Scientist: The surface this nanobody covers on its target, a DUF982 domain-containing protein from Mesorhizobium, takes in the N-terminal loop, a stretch of strands and a helix near the C-terminus.

The target sequence is: MTAFMPVTLRFCDNKTMLVGSVADAAMALRHQWPDKTAPGYLEAARLVRLAVEGTCCPRPAFEAFREAARQQGILVAKPRSRAHEWLDAAASP

The starting nanobody is: QVQLQESGGGLVQPGSSLRLSCAASGFTSDYAYMHWVRQAPGKGPEWVSIIRTRDGSTNYATSVKGRFSISRDNPSKTLYLQMNSLRPEDSAVYYCARQEFTYTGGGYYYYSSLYRGQGTQVTVSS

Here is the predicted structure of the unmutated complex.
């Protein structure tokens, strides 16, 4: 099982979710997205399904998921606190 | 209130092993991300490893992959970092951090809270 640095999503119904794995991403894809027909959403859904099934790679799936969330404006900026900024700095190249 | 206490650091020779512990208390949620982060003198913090408490999934920085292992004892909720084949460049203060969400009663409010300990010193020197 592979964990990723988590991202926070805010869906159209104002629910939020912390997503840090392909399993999380699979659950998030079922929530209220602005456009479930967008090419980026469909690619993310395909890759996440394959990764959950164990057929292919979790990292490309998570990256596609994050990009789909960014493209649709549901990727929430991290909270601003000293601790969060410290963790963010640690995770940056 | 969440409290984190790291322990197990020390002065060791290159090639040695150490196991760090992080005792965590005061939390009520089993949905969290636990991290190890290290900081050497005069450098910025460097993320080391993550574990997701719900399913035990993990990841590592490239610099430590294959040498370090993050784990958690579920009953005691103690976080560990097993560090093998230690190198001088691993010398740093090692912090554990807990990232979790808090629900509010009448609605779905996610609010990421981040807690960290005071750190434990690891020094790898001949």
């Amino acid at each position: 099982m592979t964990a990723f640095m988590p991202v926070t999503l805010r869906f159209c119904d104002n629910k939020t979710m912390l997503v840090g794995s392909v399993a999380d991403a699979a659950m998030a894809l079922r929530h209220q997205w602005p456009d479930k027909t967008a090419p980026g959403y469909l690619e993310a859904a395909r890759l996440v399904r394959l990764a959950v099934e164990g057929t292919c790679c979790p990292r490309p799936a998570f990256e596609a998921f994050r990009e789909a969330a960014r493209q649709q404006g549901i990727l929430v900026a991290k909270p601003r606190s000293r601790a969060h900024e410290w963790l963010d700095a640690a995770a940056s190249p | 209130q969440v409290q984190l206490q790291e322990s197990g650091g020390g002065l060791v020779q290159p090639g040695s092993s150490l196991r760090l512990s992080c005792a965590a208390s005061g939390f009520t949620s089993d949905y969290a991300y636990m991290h190890w982060v290290r900081q050497a003198p005069g450098k910025g913090p460097e993320w080391v490893s993550i574990i997701r408490t719900r399913d035990g999934s993990t990841n590592y920085a490239t610099s430590v992959k294959g040498r370090f292992s993050i784990s958690r004892d579920n009953p005691s909720k103690t976080l560990y970092l097993q560090m093998n084949s230690l190198r001088p460049e691993d010398s740093a203060v090692y912090y554990c951090a807990r990232q979790e969400f808090t629900y509010t009663g009448g609605g779905y409010y996610y609010y990421s809270s981040l807690y960290r300990g005071q750190g434990t010193q690891v020094t790898v020197s001949s």

Colleague: All the structures and binding effects here are predictions, not measurements. Numbering runs sequentially along each chain, without an antibody scheme. The binder's CDR2 lies along the target's N-terminal loop, CDR3 reaches the strands, and the framework covers target Trp86 and Ala90 on the helix.

Scientist: What do N59W and L114M do together?

Colleague: That variant ranks lower than the start. Originally, binder Asn59 hydrogen-bonds to the backbone of target Ala3, and binder Leu114 rests against target Ala83, His84 and Leu87. The variant's placement is uncertain, so its contacts are unknown, and either replacement could be responsible.

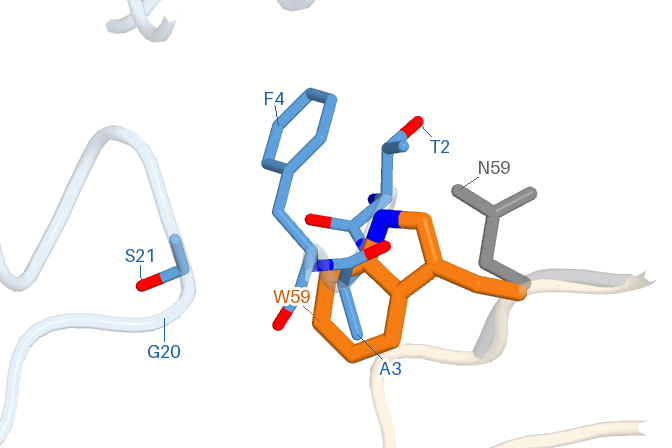
N59W overlaid on the earlier pose near target Thr2, Ala3 and Phe4, with the old side chain gray, the new one orange and target residues blue. Here and below, any dashes link polar atoms that lie close in one sampled model; some don't hold up in repeat predictions, and the text doesn't count them.

Scientist: And F101Y, in CDR3?

Colleague: It ranks about level, so the start remains the best design so far. Both rings lie against target Leu18, suggesting that the added hydroxyl contributes little. Binder Tyr108 loses its contact with target Lys15, with no evident net cost.

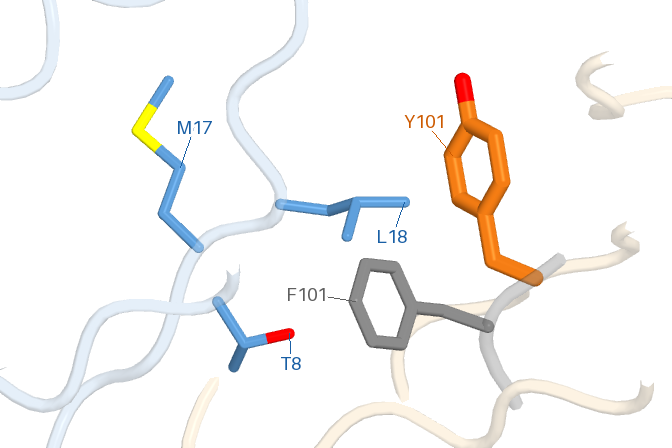
F101Y beside target Thr8, Met17 and Leu18.

Scientist: How about R52K with G56P, in CDR2?

Colleague: The pair ranks lower. Binder Arg52 forms a salt bridge with target Asp24, while binder Gly56 has no steady contact. Lysine keeps the charge but changes its reach, and proline restricts the backbone. Either might hurt, but no reliable pose shows which.

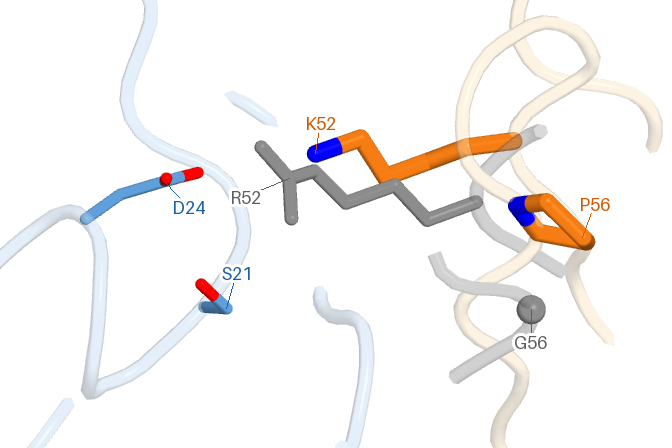
R52K and G56P with target Ser21 and Asp24.

Scientist: What comes of Y33A with Y110F?

Colleague: A lower rank. Binder Tyr33, in CDR1, nestles against target Pro6, Leu18 and Gly20, and hydrogen-bonds to target Asp24 and the Gly20 backbone. Binder Tyr110 covers target Thr16 and Met17. The new contacts are unresolved. Alanine discards much more than phenylalanine does, but this pair cannot separate their effects.

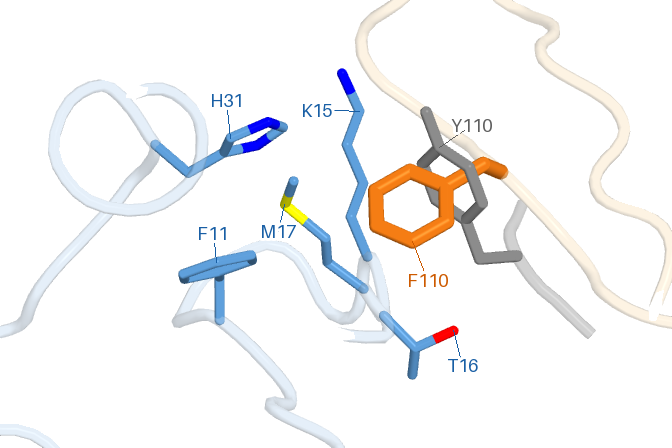
Y110F among target Phe11, Lys15, Thr16, Met17 and His31.

Scientist: What about D55I?

Colleague: It ranks lower, with no dependable pose. Binder Asp55, in CDR2, only grazes target Met1, so the contacts don't explain the drop.

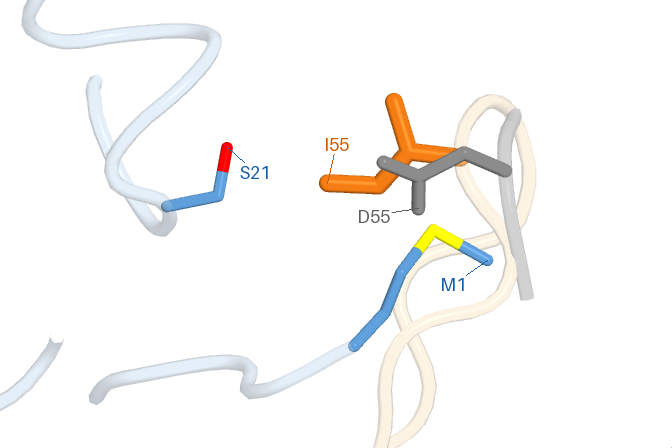
D55I overlaid on the earlier pose, near target Met1 and Ser21.

Scientist: And Y33M on its own?

Colleague: Methionine ranks lower, and this time the loss belongs to binder position 33. The new arrangement is unclear, but methionine has neither a ring nor a hydroxyl. I infer that this site favors tyrosine's combination of a flat surface against target Pro6 and Leu18 and hydrogen bonds to target Gly20 and Asp24.

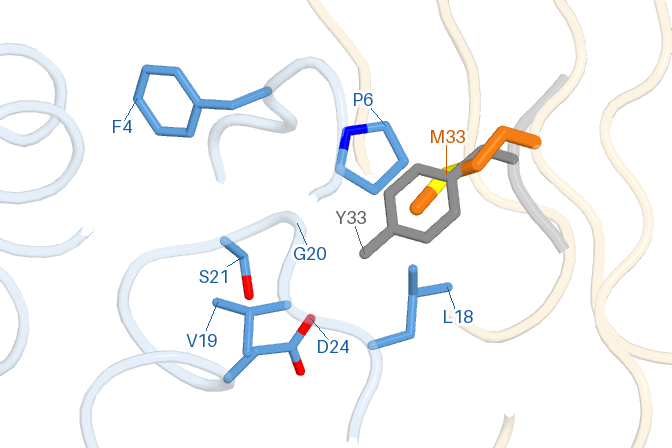
Y33M with target Pro6, Leu18, Gly20 and Asp24.

Scientist: How does S113T fare?

Colleague: Its rank is essentially unchanged, and it isn't carried forward. Binder Ser113, in CDR3, only brushes target His84. There may be room for an extra methyl group, though the threonine cannot be placed with confidence.

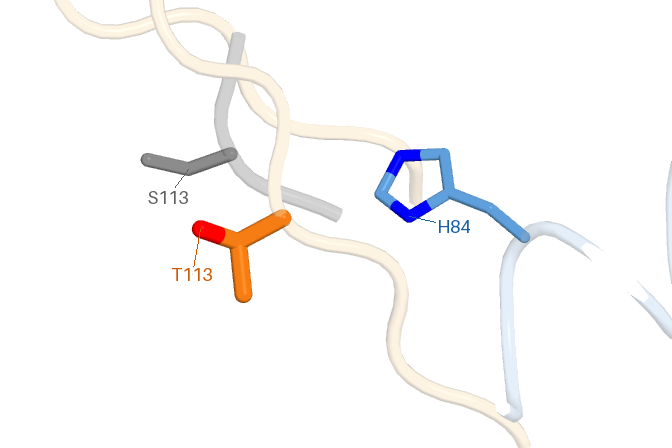
S113T next to target His84.

Scientist: What happens with S57Y and Y109F?

Colleague: Together they rank lower. Binder Ser57 sits against target Met1, and binder Tyr109 makes glancing contact with target Thr16. A bulky ring might crowd the target's N-terminus, or the lost hydroxyl in CDR3 might matter. The modelled complex is too uncertain to decide.

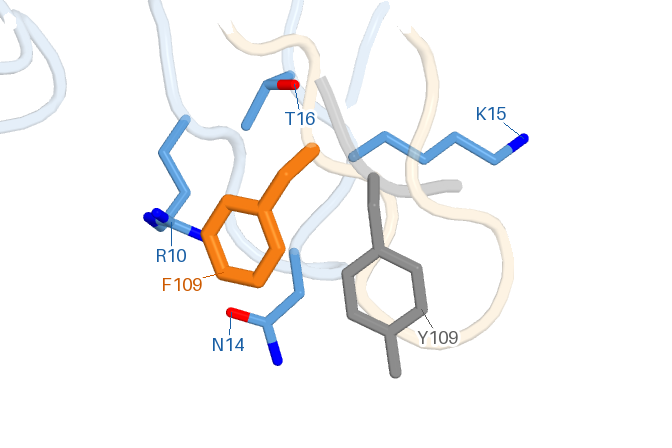
Y109F overlaid on the earlier pose, near target Arg10, Asn14, Lys15 and Thr16.

Scientist: And I50N with T58A?

Colleague: This variant ranks lower than the start. Binder Ile50 lightly touches the target from Ala3 to Pro6, and binder Thr58 shares a backbone hydrogen bond with target Ala3. Alanine could in principle keep that bond, but there is no trustworthy pose to check. Losing either branched side chain might unsettle CDR2.

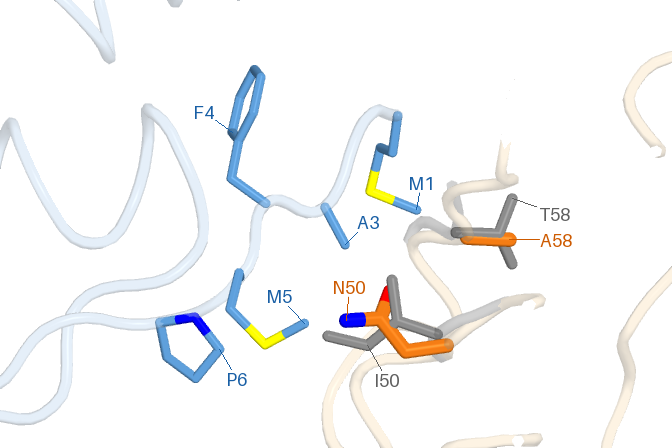
I50N and T58A overlaid on the earlier pose, along target Ala3, Phe4, Met5 and Pro6.

Scientist: Suppose Y33H is combined with D55I?

Colleague: The combination ranks lower, and its geometry is unresolved. Histidine may be too short to reproduce binder Tyr33's bonds to target Gly20 and Asp24. However, D55I, near target Met1, already lowers the rank alone, so histidine's own effect is unknown.

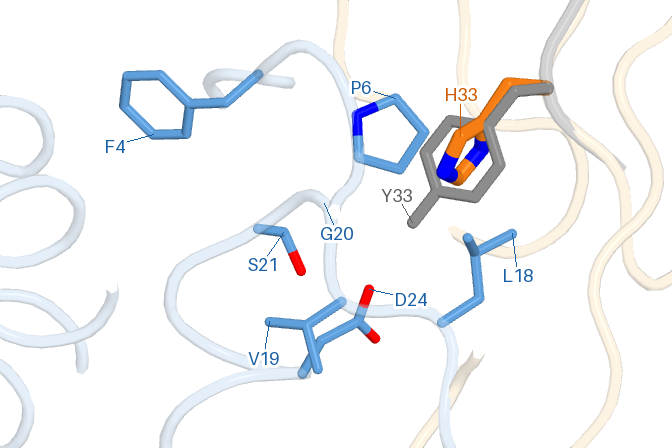
Y33H overlaid on the earlier pose, with target Pro6, Leu18, Gly20 and Asp24.

Scientist: What does D55K do?

Colleague: Lysine ranks lower and gives no clear placement. Binder Asp55's faint contact with target Met1 explains little. Since both a hydrophobic and a positive replacement lose ground, aspartate may help CDR2 hold its shape.

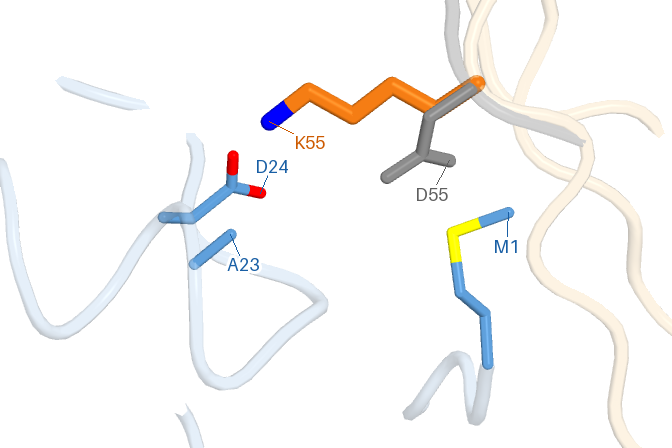
D55K overlaid on the earlier pose, near target Met1, Ala23 and Asp24.

Scientist: How about F101Y together with Y110E?

Colleague: That ranks higher and becomes the best design so far, with both replacements carried forward. Binder Tyr101 keeps the contact with target Leu18. Binder Glu110 only skims target Thr16, where the tyrosine lay against both Thr16 and Met17. F101Y alone is neutral, which points to Y110E or the combination. Glutamate might suit the nearby positive charge of target Lys15, but no salt bridge appears, and the contacts don't account for the gain.

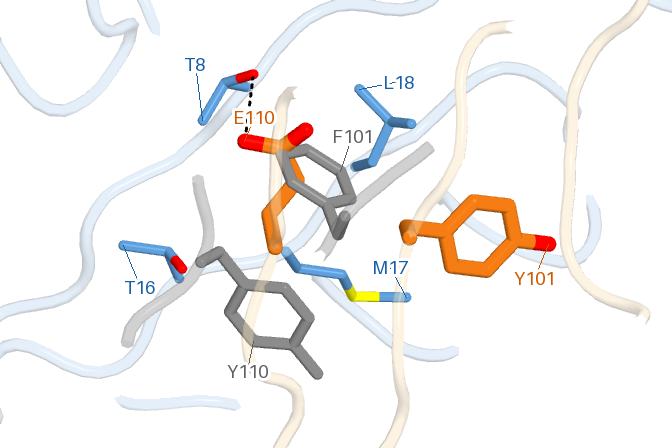
Y110E and F101Y with target Thr8, Thr16, Met17 and Leu18.

Scientist: From that design, what does N59T do?

Colleague: It lowers the rank. Binder Asn59 hydrogen-bonds to the backbone of target Ala3. As with the earlier tryptophan variant, the pose is uncertain, but asparagine's amide plausibly has a reach and orientation that neither replacement matches.

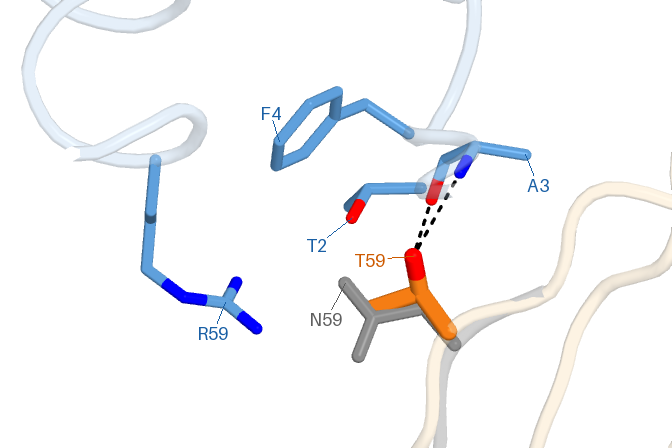
N59T near target Thr2, Ala3, Phe4 and Arg59.

Scientist: And I50L?

Colleague: The two designs rank about equally, so isoleucine stays. Binder Ile50 now rests on target Ala3, whereas leucine only brushes Ala3, Phe4 and Met5. Binder Trp47 gains contact with target Ala91, and binder Arg52 with target Ala3. Meanwhile, binder Tyr33 loses its contacts with target Leu18 and Gly20, including the backbone hydrogen bond. The gains and losses may cancel.

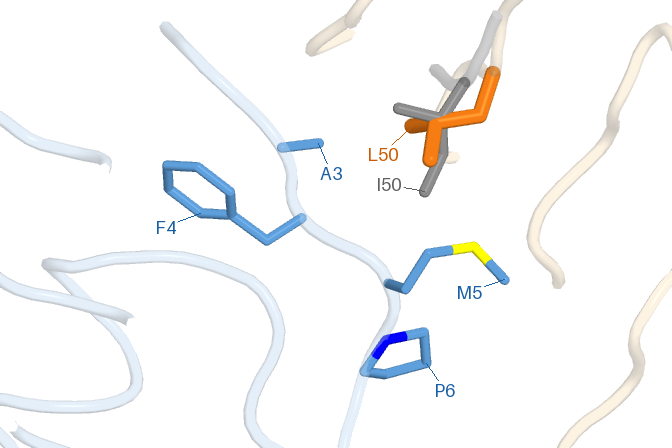
I50L alongside target Ala3, Phe4, Met5 and Pro6.

Scientist: What about Y33F with S57N?

Colleague: That variant ranks far lower, and cannot be positioned reliably. Phenylalanine lacks the hydroxyl that binder Tyr33 offers to target Gly20 and Asp24. Asparagine adds bulk where binder Ser57 fits against target Met1, Thr2 and Ala3. A need for the hydroxyl would fit every variant at position 33, but S57N may share the blame.

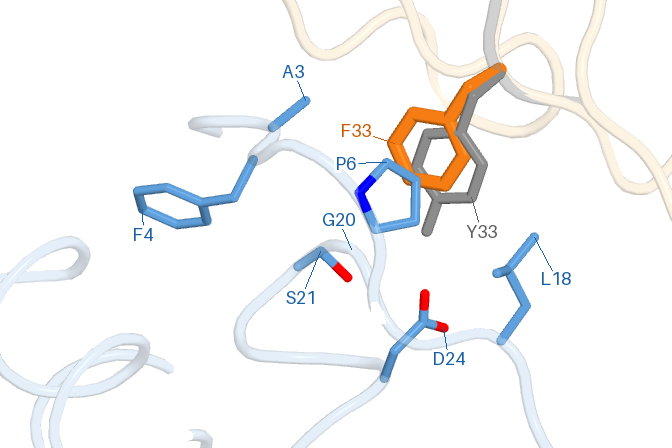
Y33F overlaid on the earlier pose, with target Pro6, Leu18, Gly20 and Asp24.

Scientist: How does Y111P fare?

Colleague: It ranks far higher and is kept in the best design so far. Binder Tyr111 has no stable contact with the target, whereas proline settles against target Thr8 and Leu18. Binder Tyr109 gains a backbone-to-backbone hydrogen bond with target Leu18. New hydrogen bonds also link binder Gly107's backbone to target His31 and binder Arg52 to target Ser21, although binder Ile50 loses its contact with target Ala3. Proline's ring limits backbone rotation, so it probably holds CDR3 in a shape that suits the target's strand while adding a small nonpolar surface.

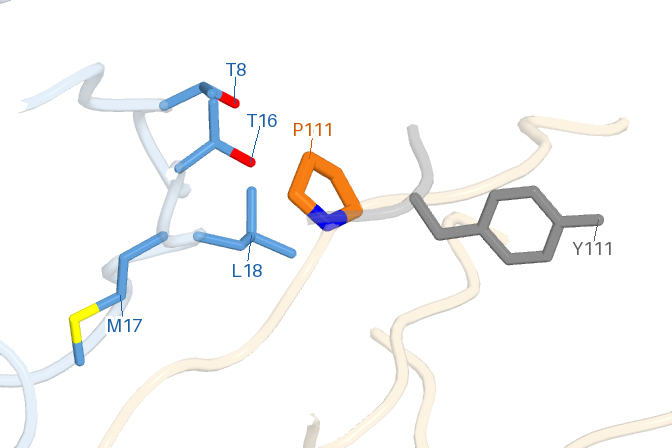
Y111P with target Thr8, Thr16, Met17 and Leu18.

Scientist: And L114V?

Colleague: Valine ranks higher and is carried forward. It keeps leucine's contacts with target Ala83 and His84 but gives up target Leu87, which binder Gln99 now meets. Binder Ala97 loses contact with target Trp86. The shorter side chain may let CDR3 fit more comfortably against the helix.

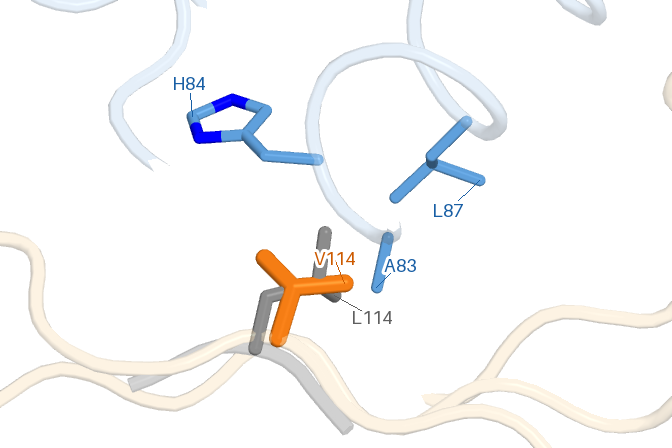
L114V beside target Ala83, His84 and Leu87.

Scientist: What do T53S and S113G do together?

Colleague: They rank far lower, and neither is kept. Neither binder position touches the target steadily, before or after, yet the hydrogen bond from binder Gly107's backbone to target His31 disappears. The effect seems indirect: glycine might loosen CDR3, or serine might support CDR2 less well.

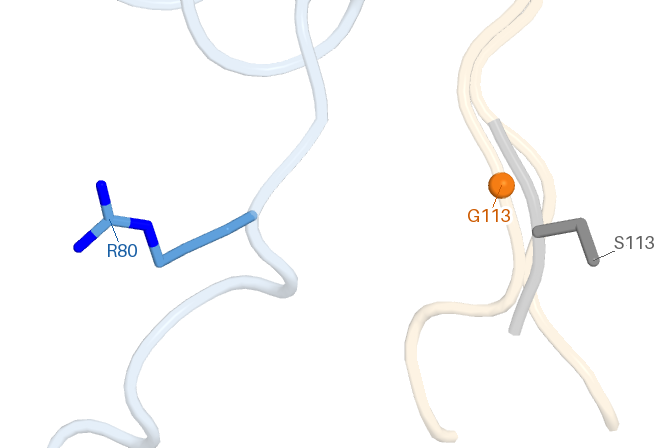
S113G with target Arg80.

Scientist: Which design is best overall?

Colleague: The one carrying F101Y, Y110E, Y111P and L114V. It ranks far higher than the start, and its interface is predicted with confidence.

Its sequence is: QVQLQESGGGLVQPGSSLRLSCAASGFTSDYAYMHWVRQAPGKGPEWVSIIRTRDGSTNYATSVKGRFSISRDNPSKTLYLQMNSLRPEDSAVYYCARQEYTYTGGGYYEPSSVYRGQGTQVTVSS

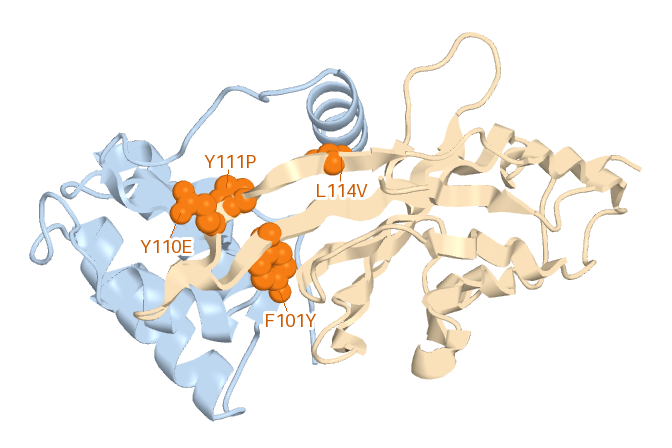
The whole final complex, with the target pale blue, the binder pale orange and side chains that differ from the start as orange spheres.

Scientist: So what does this target want from a binder?

Colleague: Along the target's strands, the predictions favor a CDR3 shaped for backbone pairing, with binder Pro111 against target Thr8 and Leu18, and binder Tyr109 bonded to the Leu18 backbone. In the final model, binder Glu110 hydrogen-bonds to target Thr16, and binder Tyr108 to target Asp13 and His31. Either phenylalanine or tyrosine appears acceptable at binder position 101.

Around the target's N-terminal region, they favor keeping specific polar groups: binder Tyr33 for target Gly20 and Asp24, binder Arg52 for target Ser21 and Asp24, and binder Asn59 for the backbone of target Ala3. At the C-terminal helix, they favor a compact hydrophobic valine at binder position 114. Binder framework residues Val37, Pro45, Trp47, Tyr95 and Arg116 cover the patch around target Trp86 and Ala90, though no variant tests them.

The predictions argue against replacing binder Tyr33, Asp55 or Asn59. More tentatively, since the evidence comes from pairs, they disfavor enlarging binder Ser57 or combining T53S with S113G. Even residues that hardly meet the target can matter to predicted binding, possibly by holding the loops in shape.